# Fitting a nanobody to the mRNA interferase RelE/StbE

A tyrosine on a helix, with leucines and a glutamate nearby, marks this site on the mRNA interferase RelE/StbE from Bacillota. Every structure and outcome here is a computer prediction, untested by experiment.

Target: MDKVYNVYWSQTALDELAGILAYPPEVKERIYLESFKRLSYTPTLTAKRIRFGKLEGYWARLGLYQVILVFEVDEDKSVIWIDGIKHKRENVYWKK

Starting nanobody: EVQLVESGGGLVQAGGSLRLSCVASGINSSLKLMAWYRQPPGNERDWVATIFSGYIQYADSVKGRFTVSRDNAKNTLYLQMNSLEPEDTATYYCWDILRNIWGQGTLVTVSS

Here is the predicted structure of the unmutated complex.
């Protein structure tokens, strides 16, 4: 059986999701929901370990709508914390 | 415009219970992804619980004592608080995450 992880969003990540002014609530909802689907099973399979900078040691994985989910894994507790959400490219229309 | 109004706060003795309500109003009100946060006097806001549809996550400090529920017909989010402790004293806020709208808060004071 594949290991199942409990996924949580930190306050910082929730603030970042809430602050995406260019995305309507329905898009934000889909991003949130799909994060559970993507990270509950084999969370690092398509993810990259961040090897430099302030986020060194964290994982990054592509989510819906050009966002990247930045997260950490607690293998002992089978827990994922989403600590950030970044747009793959910064775009001025994002802020409409 | 969605507006959130919390109510149900008050003074209660340790060991007691309170039920908070968060009523959403406005043209496009929705309770799909909501959270409860609290701000103890002189401290930062602390996460209490998050609800998405039927899925609820609780902070460890309140797990087993607090229960979140939703009444979609009334556009109301509830926080049932049992076995209250003085450390639960705070202003409690509801947050509509998808719309980034906070209520004004309701004060809960738990006396020893």
């Amino acid at each position: 059986m594949d290991k199942v992880y409990n996924v949580y969003w930190s306050q910082t990540a929730l603030d970042e999701l809430a602050g995406i002014l260019a995305y309507p609530p329905e898009v934000k909802e889909r991003i949130y929901l799909e994060s559970f689907k993507r990270l509950s099973y084999t969370p690092t399979l398509t993810a990259k370990r961040i090897r430099f900078g302030k986020l060194e040691g964290y994982w990054a994985r592509l989510g819906l709508y050009q966002v990247i989910l930045v997260f950490e894994v607690d293998e002992d507790k089978s827990v994922i914390w989403i600590d950030g959400i970044k747009h793959k490219r910064e775009n001025v229309y994002w802020k409409k | 415009e969605v507006q959130l109004v919390e109510s149900g706060g008050g003074l209660v003795q340790a060991g007691g219970s309170l039920r908070l309500s968060c009523v959403a109003s406005g043209i496009n009100s929705s309770l799909k992804l909501m959270a409860w946060y609290r701000q103890p006097p002189g401290n930062e806001r602390d996460w209490v619980a998050t609800i998405f549809s039927g899925y609820i996550q609780y902070a460890d400090s309140v797990k087993g004592r607090f229960t979140v529920s939703r009444d979609n017909a009334k556009n109301t989010l509830y926080l049932q608080m049992n076995s209250l402790e003085p450390e639960d004293t705070a202003t409690y806020y509801c947050w509509d995450i998808l719309r980034n709208i906070w209520g004004q808060g309701t004060l809960v004071t738990v006396s020893s």

Numbering is sequential along each chain rather than by an antibody scheme. All mutations are in the nanobody, and each variant is compared with the parent, the best design so far.

## 1. L33I+Q57F

Problem: What follows from isoleucine in CDR1 and phenylalanine in CDR2?

Solution: L33I+Q57F is predicted to destabilize the complex greatly, leaving no reliable pose. In the parent, binder L33 rests against target Y32, while Q57 touches target Y8 and hydrogen-bonds to the V7 backbone. Phenylalanine's side chain cannot make that bond, though either mutation could be responsible.

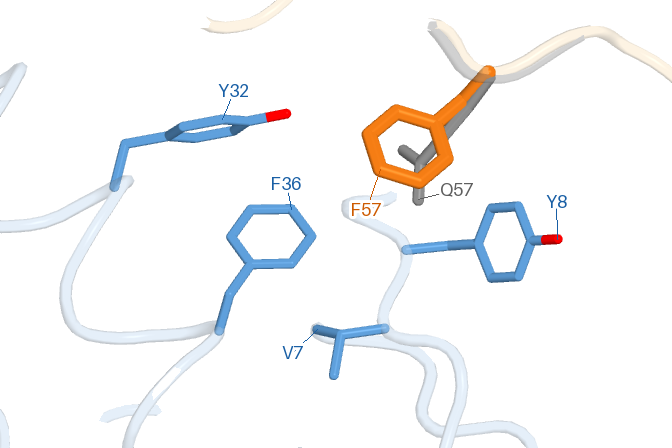
Q57F overlaid on the parent's pose near target V7, Y8, Y32 and F36, with the old side chain gray, the new orange and target residues blue. The close-ups each come from a single predicted structure, whose polar contacts are dashed; the description keeps to bonds found in a majority of the models.

## 2. L33A+I97P

Problem: How do alanine in CDR1 and proline in CDR3 fare?

Solution: L33A+I97P sharply reduces predicted binding, and the pose becomes uncertain. Alanine may fall short of target Y32, while proline constrains the backbone where I97 meets target L14.

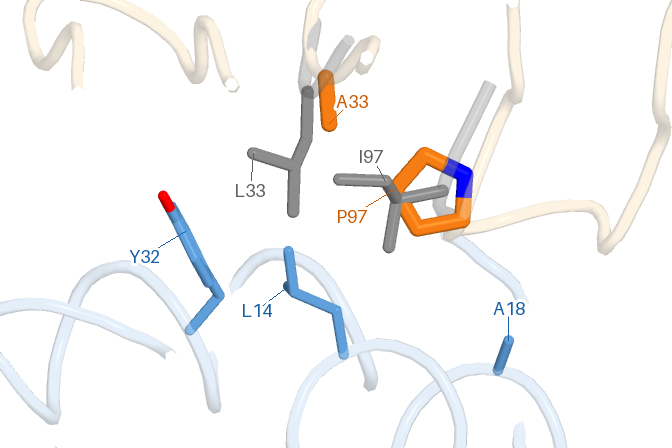
L33A and I97P with target L14, A18 and Y32.

## 3. L33W+F52Y

Problem: What do larger side chains do around target Y32?

Solution: The calculation strongly disfavors L33W+F52Y and cannot place it confidently. The parent's F52 lies against target E29, Y32 and L33. An added hydroxyl and a neighboring tryptophan may crowd this patch.

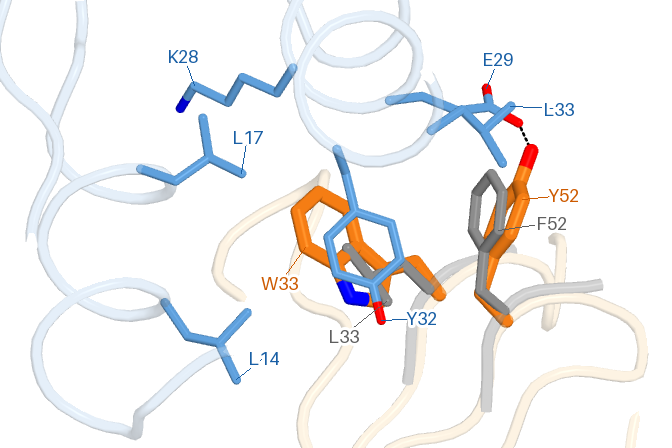
L33W and F52Y with target E29, Y32 and L33.

## 4. L33F+Q57M

Problem: What happens with phenylalanine at 33 and methionine at 57?

Solution: L33F+Q57M is predicted to be very damaging, with no dependable pose. Methionine resembles glutamine in length but lacks the amide that bonds to target V7. The ring's separate effect beside target Y32 is unknown.

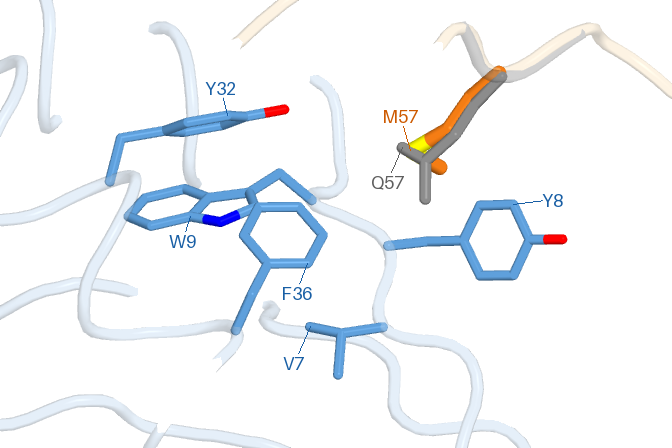
Q57M overlaid on the parent's pose near target V7, Y8 and F36.

## 5. L33G+W95D

Problem: What comes of shrinking two hydrophobic contact residues?

Solution: With L33G+W95D the modelled interaction gets much weaker and loses its defined pose. Glycine offers target Y32 no side chain. Aspartate replaces a broad ring covering target L14 and D15, and may repel the latter.

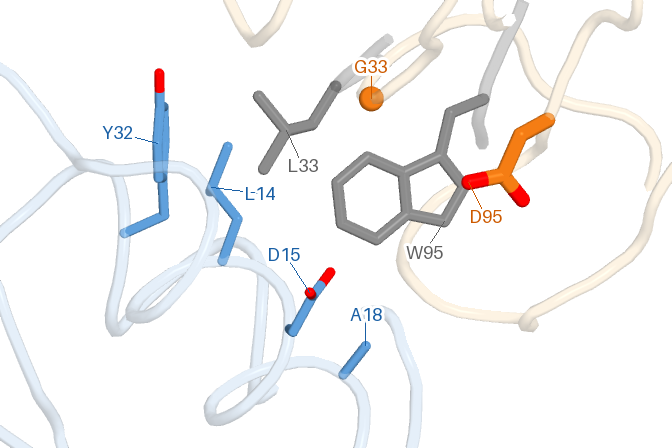
L33G and W95D with target L14, D15 and Y32.

## 6. I97M+L98V

Problem: How does CDR3 respond to exchanges among hydrophobic residues?

Solution: Predicted binding falls steeply with I97M+L98V, and no convincing pose emerges. The parent's I97 meets target L14, and L98 spans target P25, K28 and E29. Both replacements remain nonpolar, suggesting that shape matters too.

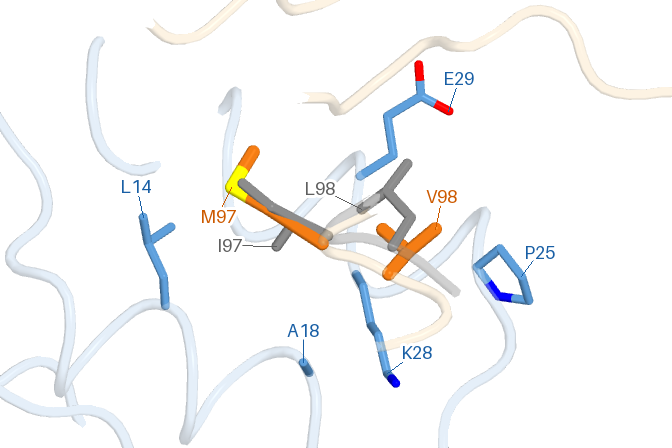
I97M and L98V with target L14, P25, K28 and E29.

## 7. L33F+N100L

Problem: What if phenylalanine at 33 accompanies leucine at 100?

Solution: L33F+N100L is heavily disfavored by the calculation. Leucine might suit target A18, which N100 touches in the parent, but the placement is too uncertain to judge that contact or the one with target Y32.

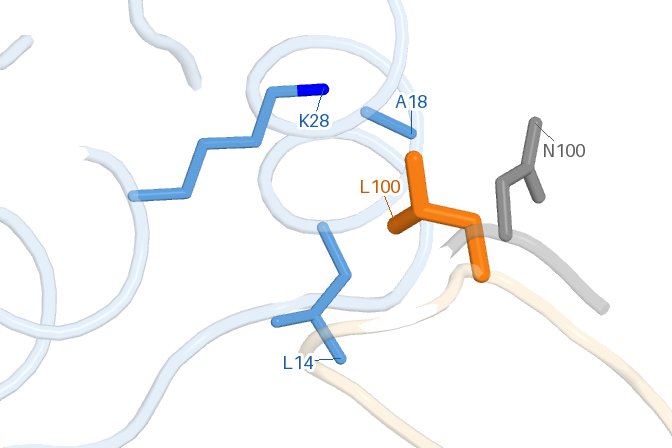
N100L with target L14, A18 and K28.

## 8. L33H+I97F

Problem: How do rings behave at 33 and 97?

Solution: L33H+I97F is predicted to destabilize the complex severely, leaving its arrangement unresolved. Flat rings may fit poorly where branched side chains meet target Y32 and L14.

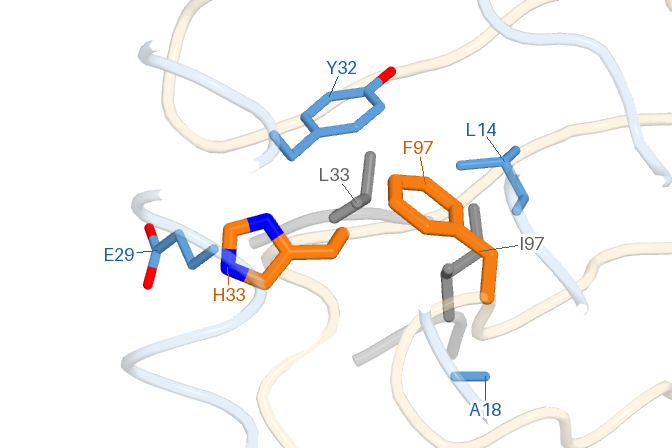
L33H and I97F with target L14 and Y32.

## 9. S30N+I97V

Problem: What results from asparagine in CDR1 and valine in CDR3?

Solution: S30N+I97V reduces predicted binding. Valine keeps isoleucine's contact with target L14, position 30 makes no steady contact either way, and binder Y55 newly touches target L33. These contacts do not explain the decline.

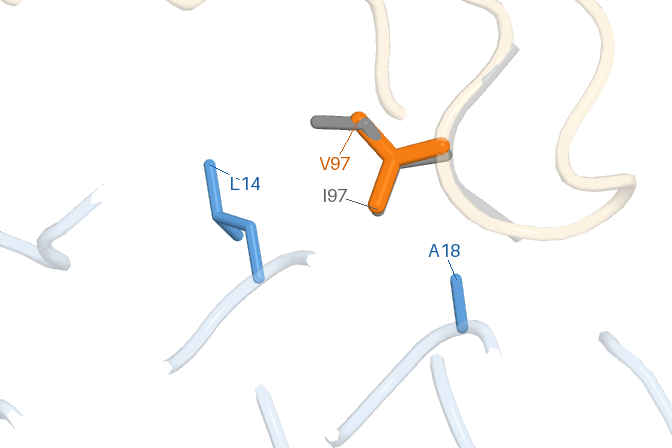
I97V with target L14 and A18.

## 10. F52L+Y55R

Problem: What happens when CDR2 trades two rings for leucine and arginine?

Solution: F52L+Y55R is predicted to stabilize the complex greatly and becomes the parent. L52 keeps phenylalanine's contacts with target E29, Y32 and L33. Where Y55 had no steady partner, R55 reaches target L33 and F36, plausibly using its long, flexible side chain.

Binder Q57, W95 and L98 gain contacts with target F36, Q11 and L17, respectively. Binder K32 loses its salt bridge to target E29, and binder N100 leaves target A18. Broader packing seems to outweigh these losses, though neither mutation can be credited alone.

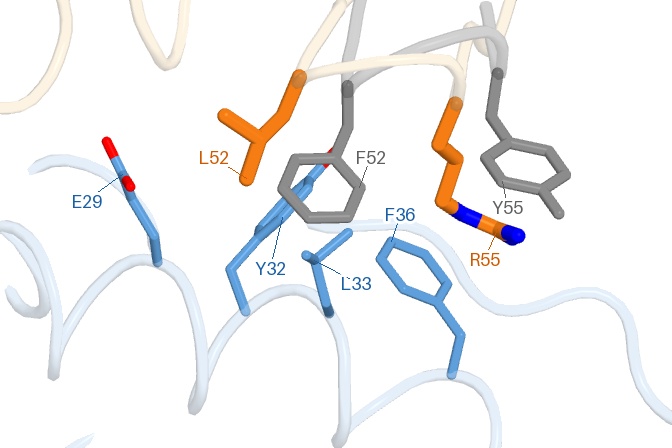
F52L and Y55R with target E29, Y32, L33 and F36.

## 11. W95H+L98E

Problem: How do more polar side chains fare in CDR3?

Solution: W95H+L98E makes the modelled interaction far weaker, without a trustworthy pose. Histidine offers less surface than tryptophan to target Q11, L14 and D15. Glutamate may bring unwelcome charge where L98 nestles among target L17, A18, P25, K28 and E29.

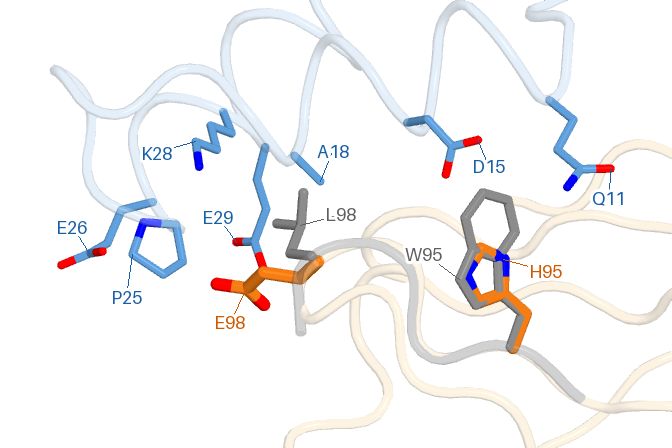
W95H and L98E overlaid on the parent's pose near target Q11, D15, P25, K28 and E29.

## 12. Y58F+L98Y

Problem: What follows from removing a hydroxyl at 58 and introducing tyrosine at 98?

Solution: Y58F+L98Y is predicted to be highly damaging. Position 58 only grazes target Y8, before and after. Y98 retains target P25, K28 and E29 and hydrogen-bonds to the E29 backbone, but loses L17 and A18, while binder K32 also leaves E29. The new bond apparently cannot offset the lost packing.

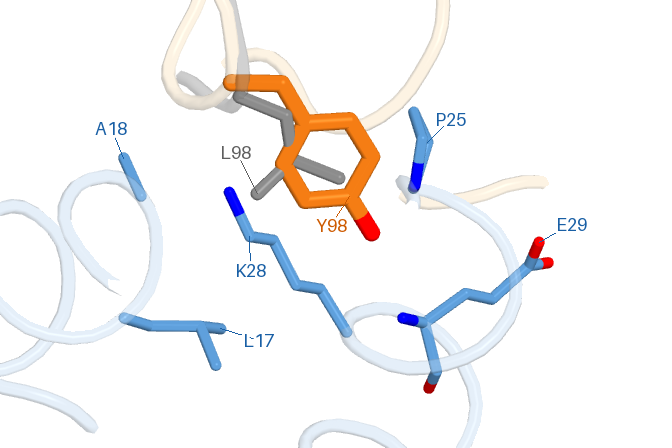
L98Y with target L17, A18, P25, K28 and E29.

## 13. G54E+I97V

Problem: How does valine at 97 fare alongside glutamate in CDR2?

Solution: G54E+I97V improves predicted binding and is carried forward. Valine still touches target L14, and neither glycine nor glutamate at 54 contacts the target steadily, so the contacts leave the gain unexplained. I97V also appears in the disfavored variant 9, so its value may depend on context.

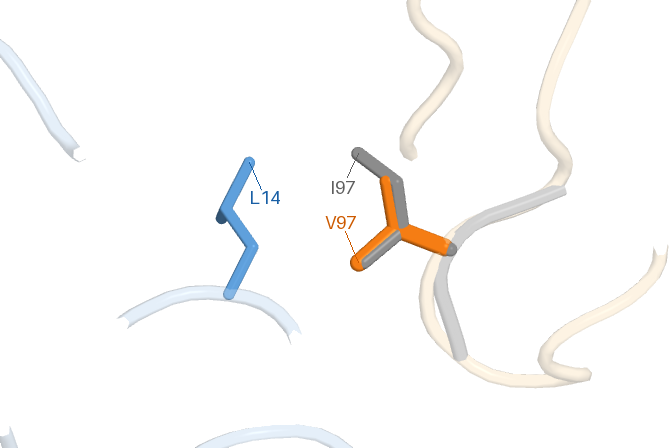
I97V with target L14.

## 14. L52Y+R55Y

Problem: What does a pair of tyrosines do in CDR2?

Solution: L52Y+R55Y greatly reduces predicted binding. Y52 keeps leucine's partners and hydrogen-bonds to target E29. Binder K32 regains its salt bridge, and binder W95 and N100 reach target A18.

However, Y55 merely brushes target L33, whereas R55 lay against target F36. Binder Q57 loses F36 too, and framework W47 loses target Y8 and W81. Packing on this side of the site may matter more than the added polar bonds.

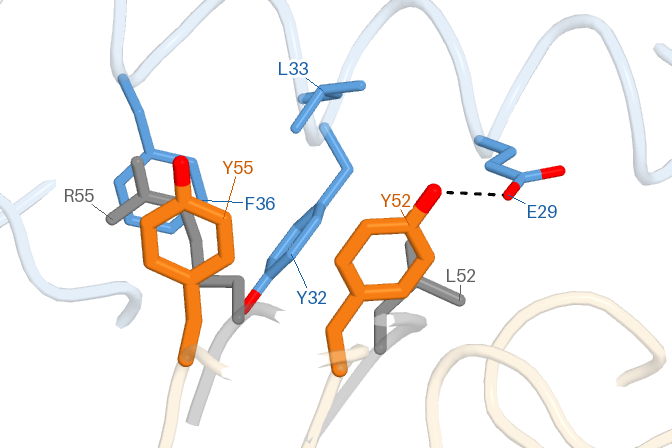
L52Y and R55Y with target E29, Y32, L33 and F36.

## 15. L33E+T50P

Problem: What do glutamate and proline do near target Y32?

Solution: The calculation strongly disfavors L33E+T50P and finds no settled pose. Glutamate replaces a nonpolar contact with a charge near target E29. T50 only skims Y32, but proline could distort the binder's backbone there.

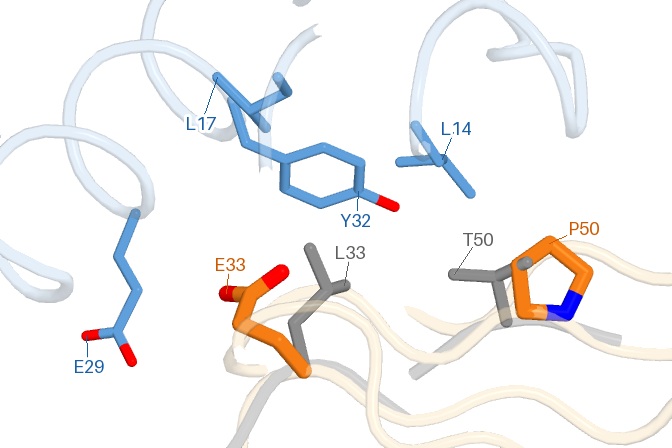
L33E and T50P overlaid on the parent's pose near target L14, E29 and Y32.

## 16. Q57V+V97W

Problem: What happens when 57 shrinks and 97 grows?

Solution: Q57V+V97W is predicted to destabilize the complex markedly, leaving the pose in doubt. Valine lacks glutamine's amide for target V7 and its reach toward Y8 and F36. Tryptophan may be too bulky beside target L14.

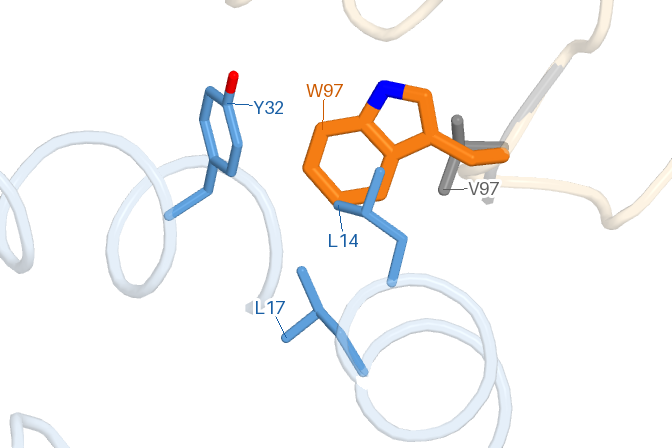
V97W overlaid on the parent's pose near target L14, L17 and Y32.

## 17. Y58L+V97R

Problem: How do leucine at 58 and arginine at 97 fare?

Solution: The modelled interaction weakens drastically with Y58L+V97R, and no firm placement remains. Y58 has only slight contact with target Y8, so the likelier cause is a long, charged arginine beside hydrophobic target L14.

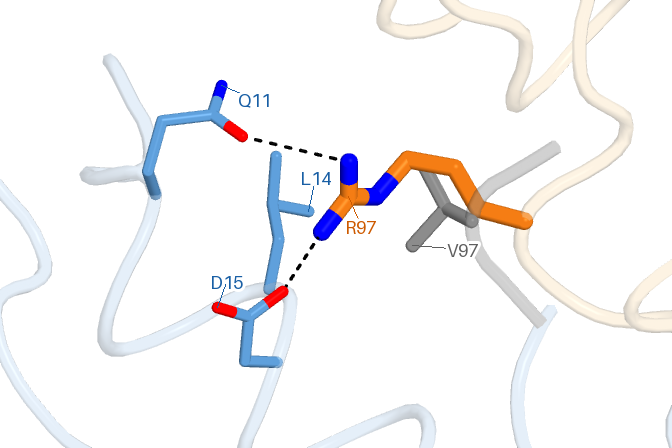
V97R with target Q11, L14 and D15.

## 18. L33F+R55Y

Problem: What results from aromatic rings at 33 and 55?

Solution: L33F+R55Y reduces predicted binding, though it keeps a pose. F33 retains target Y32 and adds L14, so a ring can fit here, and binder K32 regains its salt bridge. Yet Y55 touches target L33 instead of F36, and binder L98 loses target L17, losses that may account for the decline.

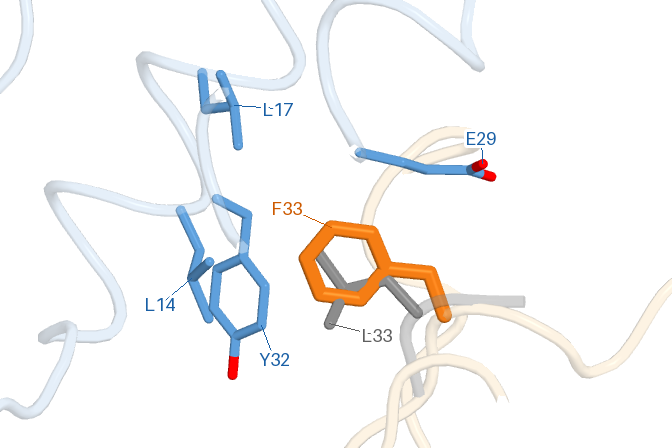
L33F with target L14, L17, E29 and Y32.

## What the target wants

The best design is variant 13, carrying F52L+G54E+Y55R+I97V. Its interface is confidently modelled, and its predicted binding is far better than the starting nanobody's.

Final nanobody: EVQLVESGGGLVQAGGSLRLSCVASGINSSLKLMAWYRQPPGNERDWVATILSERIQYADSVKGRFTVSRDNAKNTLYLQMNSLEPEDTATYYCWDVLRNIWGQGTLVTVSS

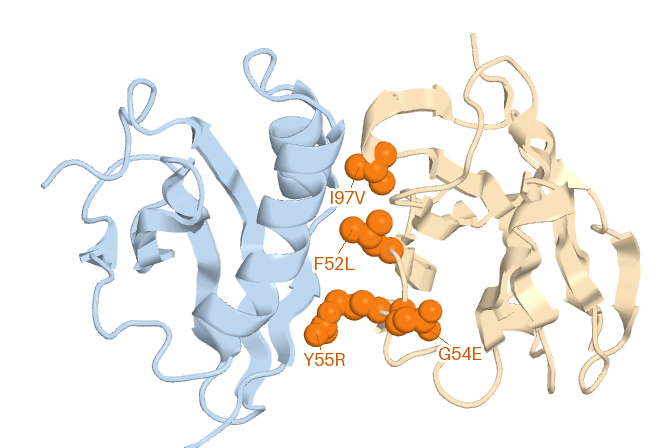
The final complex, with the target pale blue, the binder pale orange and side chains that differ from the start as orange spheres.

The predictions favor broad, well-fitted packing across the target's helices. Binder leucines at 33 and 52 flank target Y32, and arginine at 55 reaches target F36. Glutamine at 57 also touches F36 while bonding to the target V7 backbone. In CDR3, tryptophan at 95 and a compact, branched residue at 97 cover target L14, and leucine at 98 bridges target L17, A18, P25, K28 and E29. The framework completes the interface: W47 meets target Y8 and W81, K63 hydrogen-bonds to Y8, and Y37 and W102 meet target Q11.

Because mutations come in pairs, lessons about single positions remain inferences. The calculations discourage replacing binder L33 or Q57, putting bulk or charge at 97, and making 95 or 98 polar. They also disfavor variants that gain a hydrogen bond or salt bridge to target E29 while giving up packing against target F36 or L17.